# Editing an antibody Fv against a phage baseplate plug protein

The target is a phage baseplate plug family protein from Pseudacidovorax: MIQTIPLLAIANQKLSVTLNGQDVDLAFRQLTTGLYADISLGGKAIAVGTACLDRVKLVRHKYLGLKGDLYFVDTQGKEDPQHTGLGARWTLVYDLEA

The starting Fv, with heavy (HC) and light (LC) chains each numbered sequentially, is: VH: QVQLQQSGPELVKPGASVKISCKASGYTFTSYHMSWVKQRPGEGPEWIGRINPGSGATSSTGKFKDKATLTADKSSNTAYIHLSSLTSEDSAVYFCAREHVVDGRTYWGQGTTLTVSS VL: DIQMTQSPASLSASVGEAVTITCRLSENILSFFAWYQQKQGKSPQLLVYRASNLEEGVPSRFSGSGSGTQFSLKINSLQPEDFGTYYCQHLWGPPSTFGGGTKLEIK

Computed backbone of the complex, before any changes:
């Protein structure tokens, strides 16, 4: 099961989403070195200051309790996400099978 | 409805070149990659390469780097594959296919038969 | 390049049987994977996209599963129209390679 998470093309944003019955808080911050994420599951931090890379899982470890995982996909190439293309060129995907 | 209409069959001599077209309709042409696939009789499909019609950027396998040139015309919603220095090994059916990496769905043209006959 | 092995290369089965076709890859490609059926003289027909999603109009006896490095297509209760050649494809990135194929024949 694949779900696209809509984002705005802005340098900093926070959102709350329900993913496969899981309450997930996301925060994204654009720095000069790249885009970074903070992720919480049910109020517990499961990723902090994680670099957002094209097709690289953000949580990575099943023991953190998230069923599935999140990753960005460059729909136009294989470049890492930048805030100016969020929600369009760079799509945030929740992949239950990941 | 998504449709990919390919140009008709080609019969050519060795050493010639050919240009096969794939006219797209029913979707935003620049929002999807167009890929090309070769299939010889009795063999499986072989991915040649793809083009981003919006930017013109291409990617192809090393085997086809010097054989195939991919182009797209945004004004006519048409993708092209140009095959050069043809040999009998180039005799095959050539398909165009619409791709989107996140969507994962593909739509295929009807195929264009190329026969290279000495 | 990502190496991909489709197995078996050929398979004989009777109507009503279940069969499974498998593709293995040398790298983790998440769920960027598709399955196709091809009848002689036709374009490949998409069966499954993104590893487990059944394409519209495909009978529910078809199912895709797997993630990462191993993917399977299962066909339950084979019907006469299911015989033909099956291909897998990864869509991880260029190249988007096809498997070697599985010829499914009526016993």
């Amino acid at each position: 099961m694949i779900q696209t998470i809509p984002l705005l093309a802005i340098a900093n944003q926070k959102l709350s989403v329900t993913l496969n019955g899981q309450d997930v808080d996301l925060a994204f911050r654009q720095l000069t070195t790249g885009l970074y994420a903070d992720i919480s599951l049910g109020g517990k931090a499961i990723a902090v200051g994680t670099a957002c890379l094209d097709r690289v899982k953000l949580v990575r470890h099943k023991y953190l309790g998230l069923k599935g995982d999140l990753y960005f996909v460059d729909t136009q190439g294989k470049e890492d996400p930048q805030h100016t293309g969020l929600g369009a060129r760079w799509t945030l995907v929740y992949d239950l099978e990941a | 409805q998504v449709q990919l209409q390919q140009s008709g069959p080609e019969l050519v001599k060795p050493g010639a070149s050919v240009k096969i077209s794939c006219k797209a309709s029913g979707y935003t042409f620049t929002s999807y990659h167009m890929s090309w696939v070769k299939q010889r009789p009795g063999e499986g499909p072989e991915w040649i390469g793809r083009i981003n019609p919006g930017s013109g950027a291409t990617s192809s396998t090393g085997k086809f780097k010097d054989k195939a040139t991919l182009t797209a015309d945004k004004s006519s919603n048409t993708a092209y594959i140009h095959l050069s220095s043809l040999t009998s090994e180039d005799s095959a059916v050539y398909f165009c296919a619409r791709e989107h990496v996140v969507d994962g769905r593909t739509y295929w043209g009807q195929g264009t038969t190329l026969t290279v006959s000495s | 390049d990502i190496q991909m092995t489709q197995s078996p290369a050929s398979l004989s089965a009777s109507v009503g049987e279940a069969v499974t076709i498998t593709c293995r890859l040398s790298e983790n490609i998440l769920s960027f994977f598709a399955w196709y059926q091809q009848k002689q003289g036709k374009s490949p027909q998409l069966l499954v996209y993104r590893a487990s999603n059944l394409e519209e109009g495909v009978p529910s006896r078809f199912s895709g599963s797997g993630s990462g490095t191993q993917f399977s297509l299962k066909i339950n209760s084979l019907q006469p129209e299911d015989f033909g050649t099956y291909y897998c494809q990864h869509l991880w990135g260029p190249p988007s390679t096809f498997g070697g194929g599985t010829k499914l024949e009526i016993k």

All structures and shifts in binding described here are computed predictions, and none has been checked by experiment.

## The HC loops and their LC neighbours

The first candidate combines HC His33Phe, HC Val102Thr and LC Leu30Ala. HC His33 grazes target Thr75 and Gln76 (target residues carry no chain prefix), HC Val102 rests against Val73, Thr91 and Val93, and LC Leu30 meets Lys57 and Tyr71. The modelled interaction gets weaker, so the starting design remains the current lead. HC Phe33 sits more snugly, but HC Thr102 loses Val93 and LC Ala30 only brushes Tyr71 and Asp95. Thinner hydrophobic contact may be the cause, though no edit is isolated.

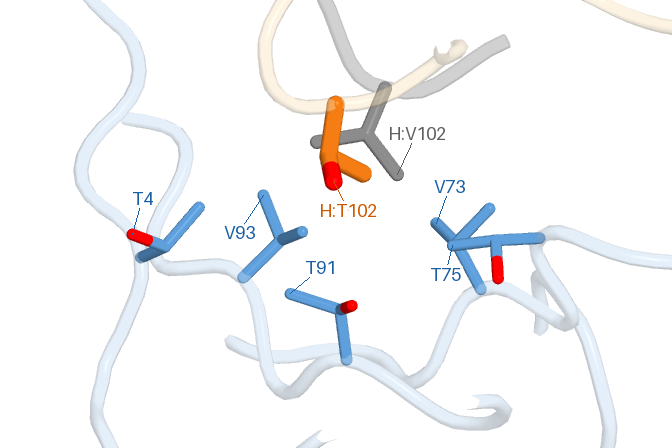
HC Val102Thr near Val73, Thr91 and Val93, with the old side chain gray, the new one orange and target residues blue. Here and below, any dashes link polar atoms that lie close in one sampled model; only those that persist from model to model count as bonds in the text.

Next come HC Asn52Ala, HC His100Ser and LC Trp92Phe. HC Asn52 hydrogen-bonds to Gln76, HC His100 skims Thr75, and LC Trp92 holds Arg55 through packing and a backbone hydrogen bond. Predicted binding is essentially unchanged, and the edits are not kept. Neither new HC residue keeps a steady contact, while LC Phe92 preserves the Arg55 interactions, which apparently do not require tryptophan.

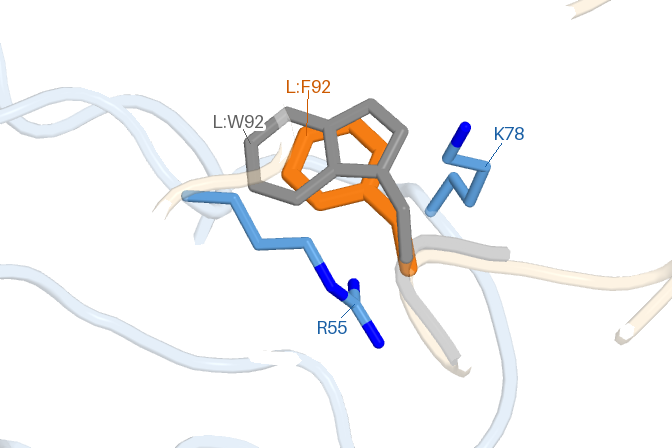
LC Trp92Phe beside Arg55 and Lys78.

## CDR-H3 and the surface around Val73

HC Val101Met alone replaces a valine lying against Val73 and Thr75. This is a far poorer predicted binder and is dropped. No reliable bound arrangement emerges; perhaps the long, flexible methionine cannot fit where compact valine does.

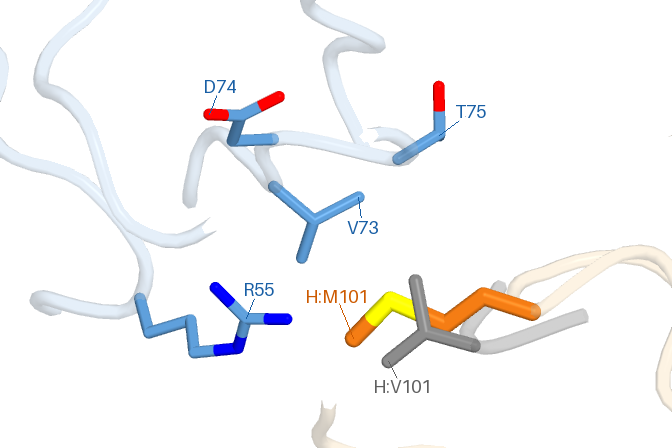
HC Val101Met near Val73, Asp74 and Thr75.

HC Val101Thr alters the same contact with Val73 and Thr75, exchanging a methyl group for a hydroxyl. Predicted binding is sharply reduced, so valine stays. The complex again cannot be placed with confidence. Since threonine nearly matches valine in shape, the position seems to need nonpolar character as well as compactness.

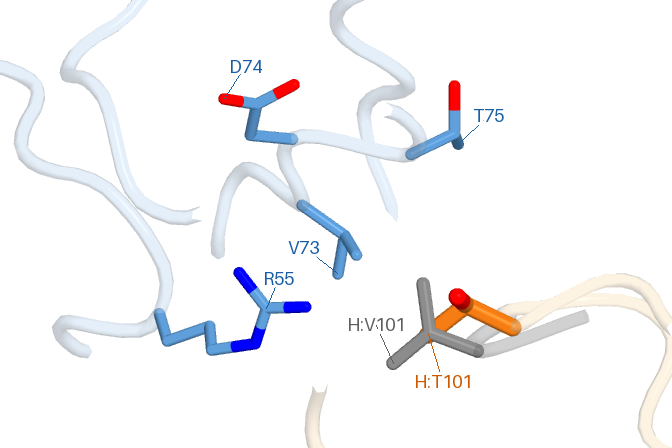
HC Val101Thr near Val73, Asp74 and Thr75.

One residue earlier, HC His100Val replaces the histidine that just reaches Thr75. The modelled interaction gets much weaker, and the edit is discarded. There is no trustworthy pose, and so faint an original contact hardly explains the loss. Serine was tolerated alongside other edits, so a nonpolar, beta-branched residue may distort the loop.

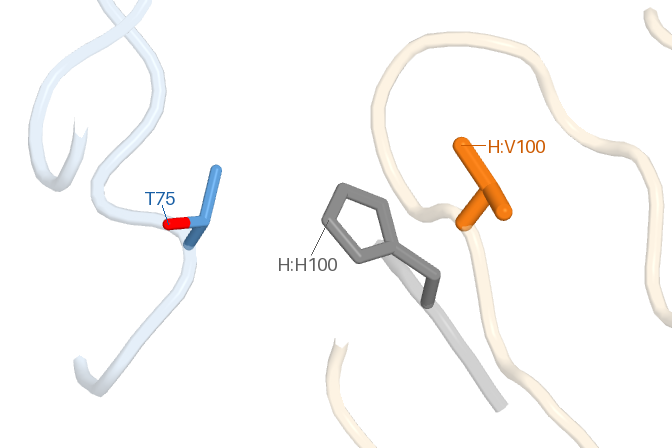
HC His100Val next to Thr75.

The following candidate carries HC Val102Ile, LC Ser31Arg and LC Gly93Gln. HC Val102 touches Val73, Thr91 and Val93, LC Ser31 hydrogen-bonds to Asp95, and LC Gly93 has no stable partner. Predicted binding is improved, making this the current lead. HC Ile102 spans Ile2, Thr4, Val73 and Val93, LC Arg31 lies against Glu97, and LC Gln93 reaches Arg55 and Lys78. Fuller coverage of the hydrophobic strands, complementary charge and added loop contact could each contribute.

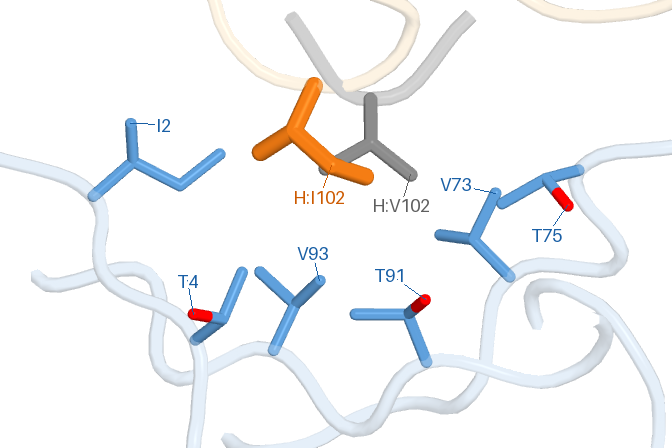
HC Val102Ile among Ile2, Thr4, Val73 and Val93.

## The Gln76 loop and the adjoining strands

HC His33Asn, HC Ala57Ile and HC His100Asn arrive together. In the current lead, HC His33 leans on Thr75 and HC Ala57 on Gln76, while HC His100 makes no lasting contact. The result is a better predicted binder, and all three edits carry forward. HC Asn33 hydrogen-bonds to Gln76 and the Thr75 backbone, HC Ile57 stays against Gln76, and HC Asn100 remains unengaged. HC Arg50 shifts its hydrogen bond from the backbone of Thr75 to that of Gln76 and is no longer near the like-charged Arg55. A better polar fit to this loop is a plausible explanation.

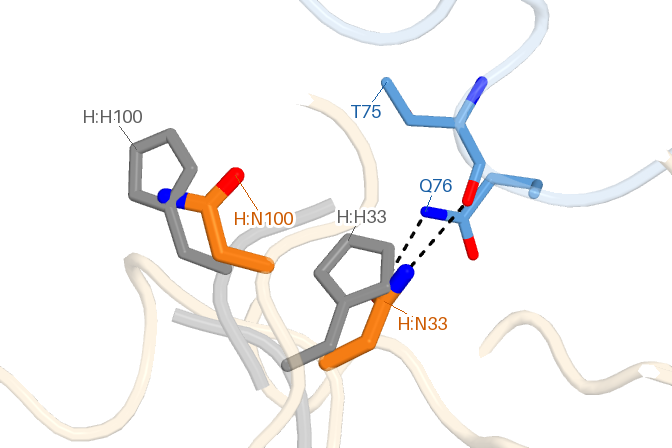
HC His33Asn and HC His100Asn with Thr75 and Gln76.

Another set is HC Ile57Phe, HC Ile102Trp and LC Arg31Asp. HC Ile57 contacts Gln76, HC Ile102 covers Ile2, Val73 and Val93, and LC Arg31 meets Glu97. Predicted binding is greatly reduced, and the current lead stands. Without a dependable pose the cause is uncertain: the aromatic rings may be too bulky, and aspartate may be repelled by Asp95 and Glu97.

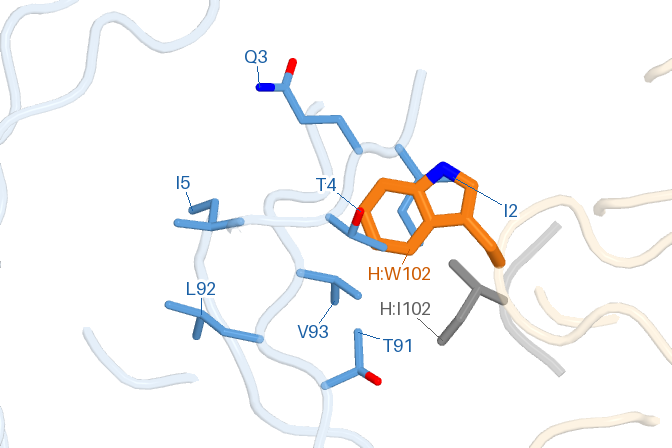
HC Ile102Trp laid onto the earlier design's pose, near Ile2, Thr4, Thr91 and Val93.

HC Asn52Leu and HC Ile57Val change two residues resting on Gln76, while LC Leu30Gln changes one resting on Tyr71. Together they give a poorer predicted binder, which is set aside. HC Leu52 still meets Gln76, but HC Val57 scarcely does. LC Gln30 trades Tyr71 for a hydrogen bond to the Arg55 backbone, LC Phe32 also leaves Tyr71, and LC Arg31 loses Glu97. The new contacts probably do not repay the lost packing.

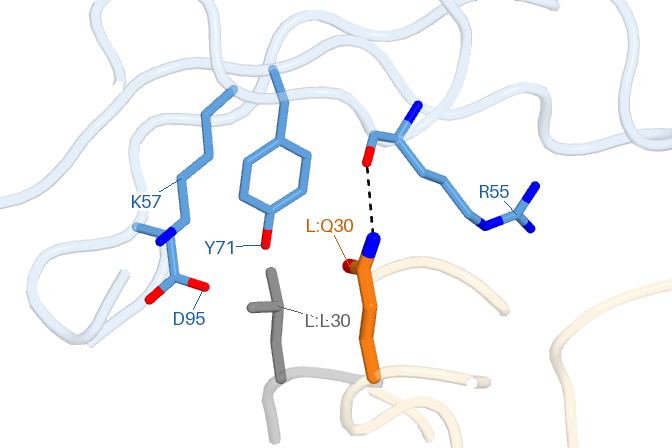
LC Leu30Gln with Arg55, Lys57, Tyr71 and Asp95.

LC Leu30Ile, LC Arg31Asp and LC Gln93Tyr affect the contacts with Tyr71, with Glu97, and with Arg55 and Lys78, respectively. The modelled interaction becomes far weaker, and none is retained. No convincing complex is available to inspect. Both candidates containing LC Asp31 fare badly, which fits charge repulsion, but neither separates it from the accompanying edits.

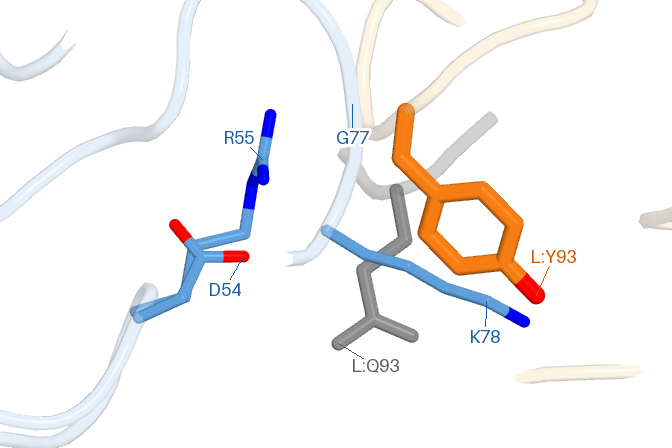
LC Gln93Tyr near Asp54, Arg55, Gly77 and Lys78.

HC Ile102Val, on its own, restores the starting residue where isoleucine covers Ile2, Val73 and Val93. It makes a much poorer predicted binder, so isoleucine stays. Valine keeps Ile2 and Val93 but misses Val73. Elsewhere, HC Arg50 loses its bond to the Gln76 backbone and LC Gln93 loses Arg55. The extra carbon appears to fill the hydrophobic patch and help seat the neighbouring loops.

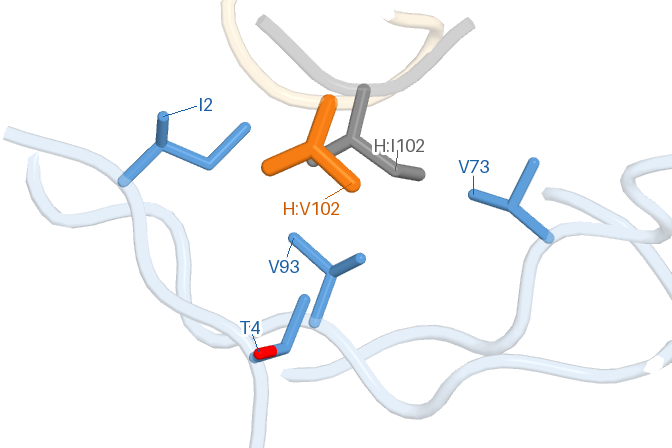
HC Ile102Val facing Ile2, Thr4, Val73 and Val93.

## The LC loops around Asp95 and Glu97

The next candidate joins HC Asn52Ala, LC Arg31Ser and LC Trp92Phe, at residues touching Gln76, Glu97 and Arg55, respectively. Predicted binding is reduced, leaving the current lead in place. HC Ala52 and LC Phe92 keep their partners, while LC Ser31 bonds to Asp95 instead of meeting Glu97. HC Arg50 also loses its Gln76 backbone bond, and LC Gln93 its Arg55 contact. The other two edits appeared earlier in a neutral candidate, so losing arginine is the likeliest cause, though unproven.

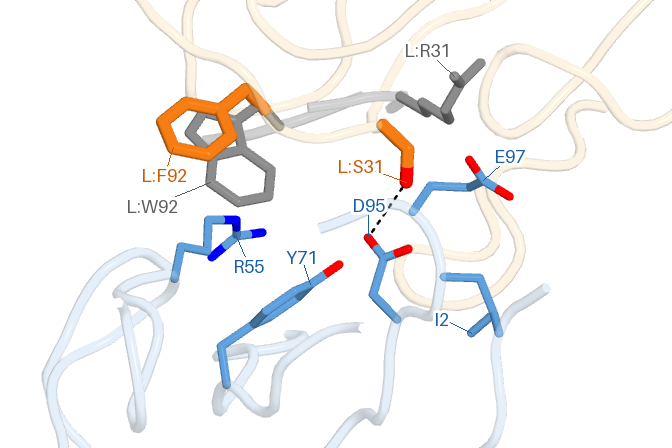
LC Trp92Phe and LC Arg31Ser with Arg55, Tyr71, Asp95 and Glu97.

LC Glu55Ala removes a CDR-L2 carboxylate that has no steady contact with the target. The modelled interaction gets stronger, and this becomes the current lead. Alanine has no steady partner either, so contacts do not explain the gain. Less negative charge on the chain facing Asp95 and Glu97 might help at a distance.

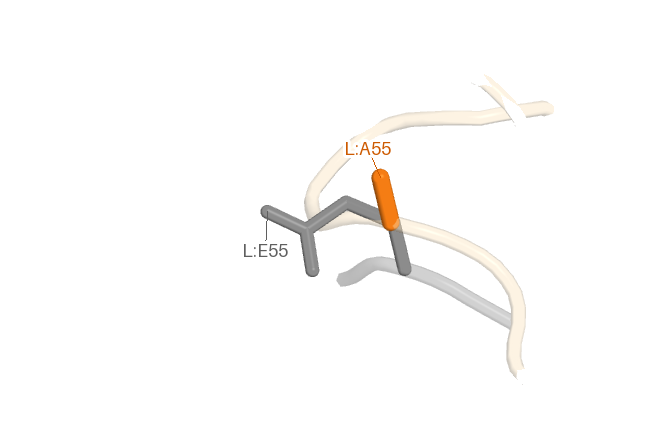
LC Glu55Ala, with no target residue close enough to draw.

HC Ile51Thr is then combined with LC Phe32Ala and LC Arg50Gly. HC Ile51 brushes Gln76, LC Phe32 lies against Tyr71, and LC Arg50 touches Ile2 and forms a salt bridge with Asp95. Predicted binding is heavily reduced, and the edits are rejected. None of the replacements engages the target steadily, and HC Ile102 loses Ile2. Stripping away an aromatic contact and a salt bridge together probably accounts for much of the drop.

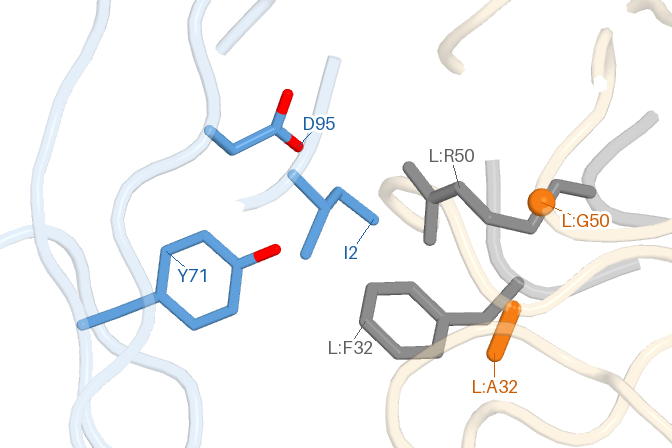
LC Arg50Gly and LC Phe32Ala opposite Ile2, Tyr71 and Asp95.

## CDR-H1 at Thr75

HC Asn33Gln lengthens the amide side chain that hydrogen-bonds to the Thr75 backbone. The candidate is a poorer predicted binder, so asparagine stays. Glutamine keeps that bond, but HC Arg50 and HC Ser59 lose theirs to the Gln76 backbone, and LC Pro94 leaves Gly77. The added methylene may nudge the target loop away from these partners.

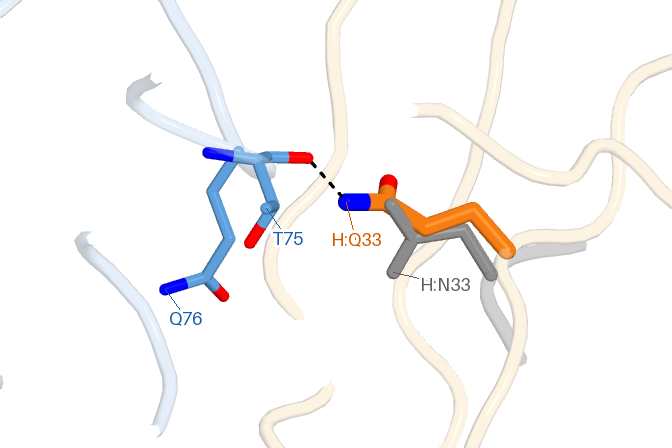
HC Asn33Gln beside Thr75 and Gln76.

## The whole interface

The best design overall, a far better predicted binder than the start with a confidently modelled interface, carries HC His33Asn, HC Ala57Ile, HC His100Asn, HC Val102Ile, LC Ser31Arg, LC Glu55Ala and LC Gly93Gln: VH: QVQLQQSGPELVKPGASVKISCKASGYTFTSYNMSWVKQRPGEGPEWIGRINPGSGITSSTGKFKDKATLTADKSSNTAYIHLSSLTSEDSAVYFCARENVIDGRTYWGQGTTLTVSS VL: DIQMTQSPASLSASVGEAVTITCRLSENILRFFAWYQQKQGKSPQLLVYRASNLAEGVPSRFSGSGSGTQFSLKINSLQPEDFGTYYCQHLWQPPSTFGGGTKLEIK

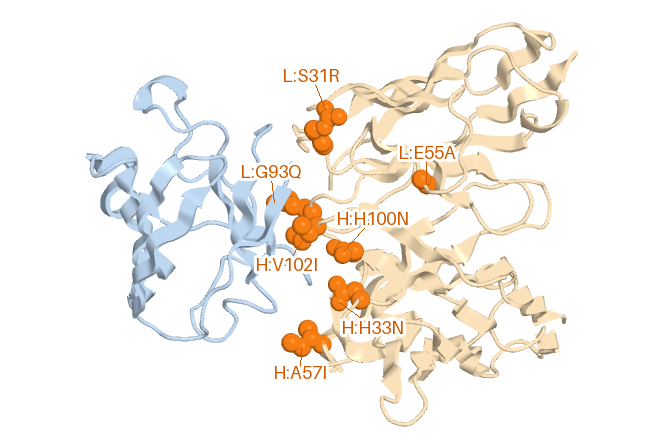
The final complex, with the target pale blue, the binder pale orange and side chains that differ from the start as orange spheres.

On the target's strands, the predictions favor closely fitted hydrophobic side chains: HC Ile102 over Ile2, Val73 and Val93, and LC Leu30 and LC Phe32 against Tyr71. At Thr75 and Gln76 they favor hydrogen bonds from the short HC Asn33, HC Arg50 and HC Ser59, with HC Ile57 packed alongside. Asp95 and Glu97 pair with the positive LC Arg50 and LC Arg31, while Arg55 suits an aromatic residue at LC 92 with LC Gln93 beside it.

Single edits give the clearest predicted preferences: keep valine over methionine or threonine at HC 101, choose alanine over glutamate at LC 55, and avoid valine at HC 100 or HC 102 and glutamine at HC 33. Combined edits argue more tentatively against aromatic bulk at HC 57 and HC 102, an acid at LC 31, and trimming the side chains that meet Tyr71 and Asp95.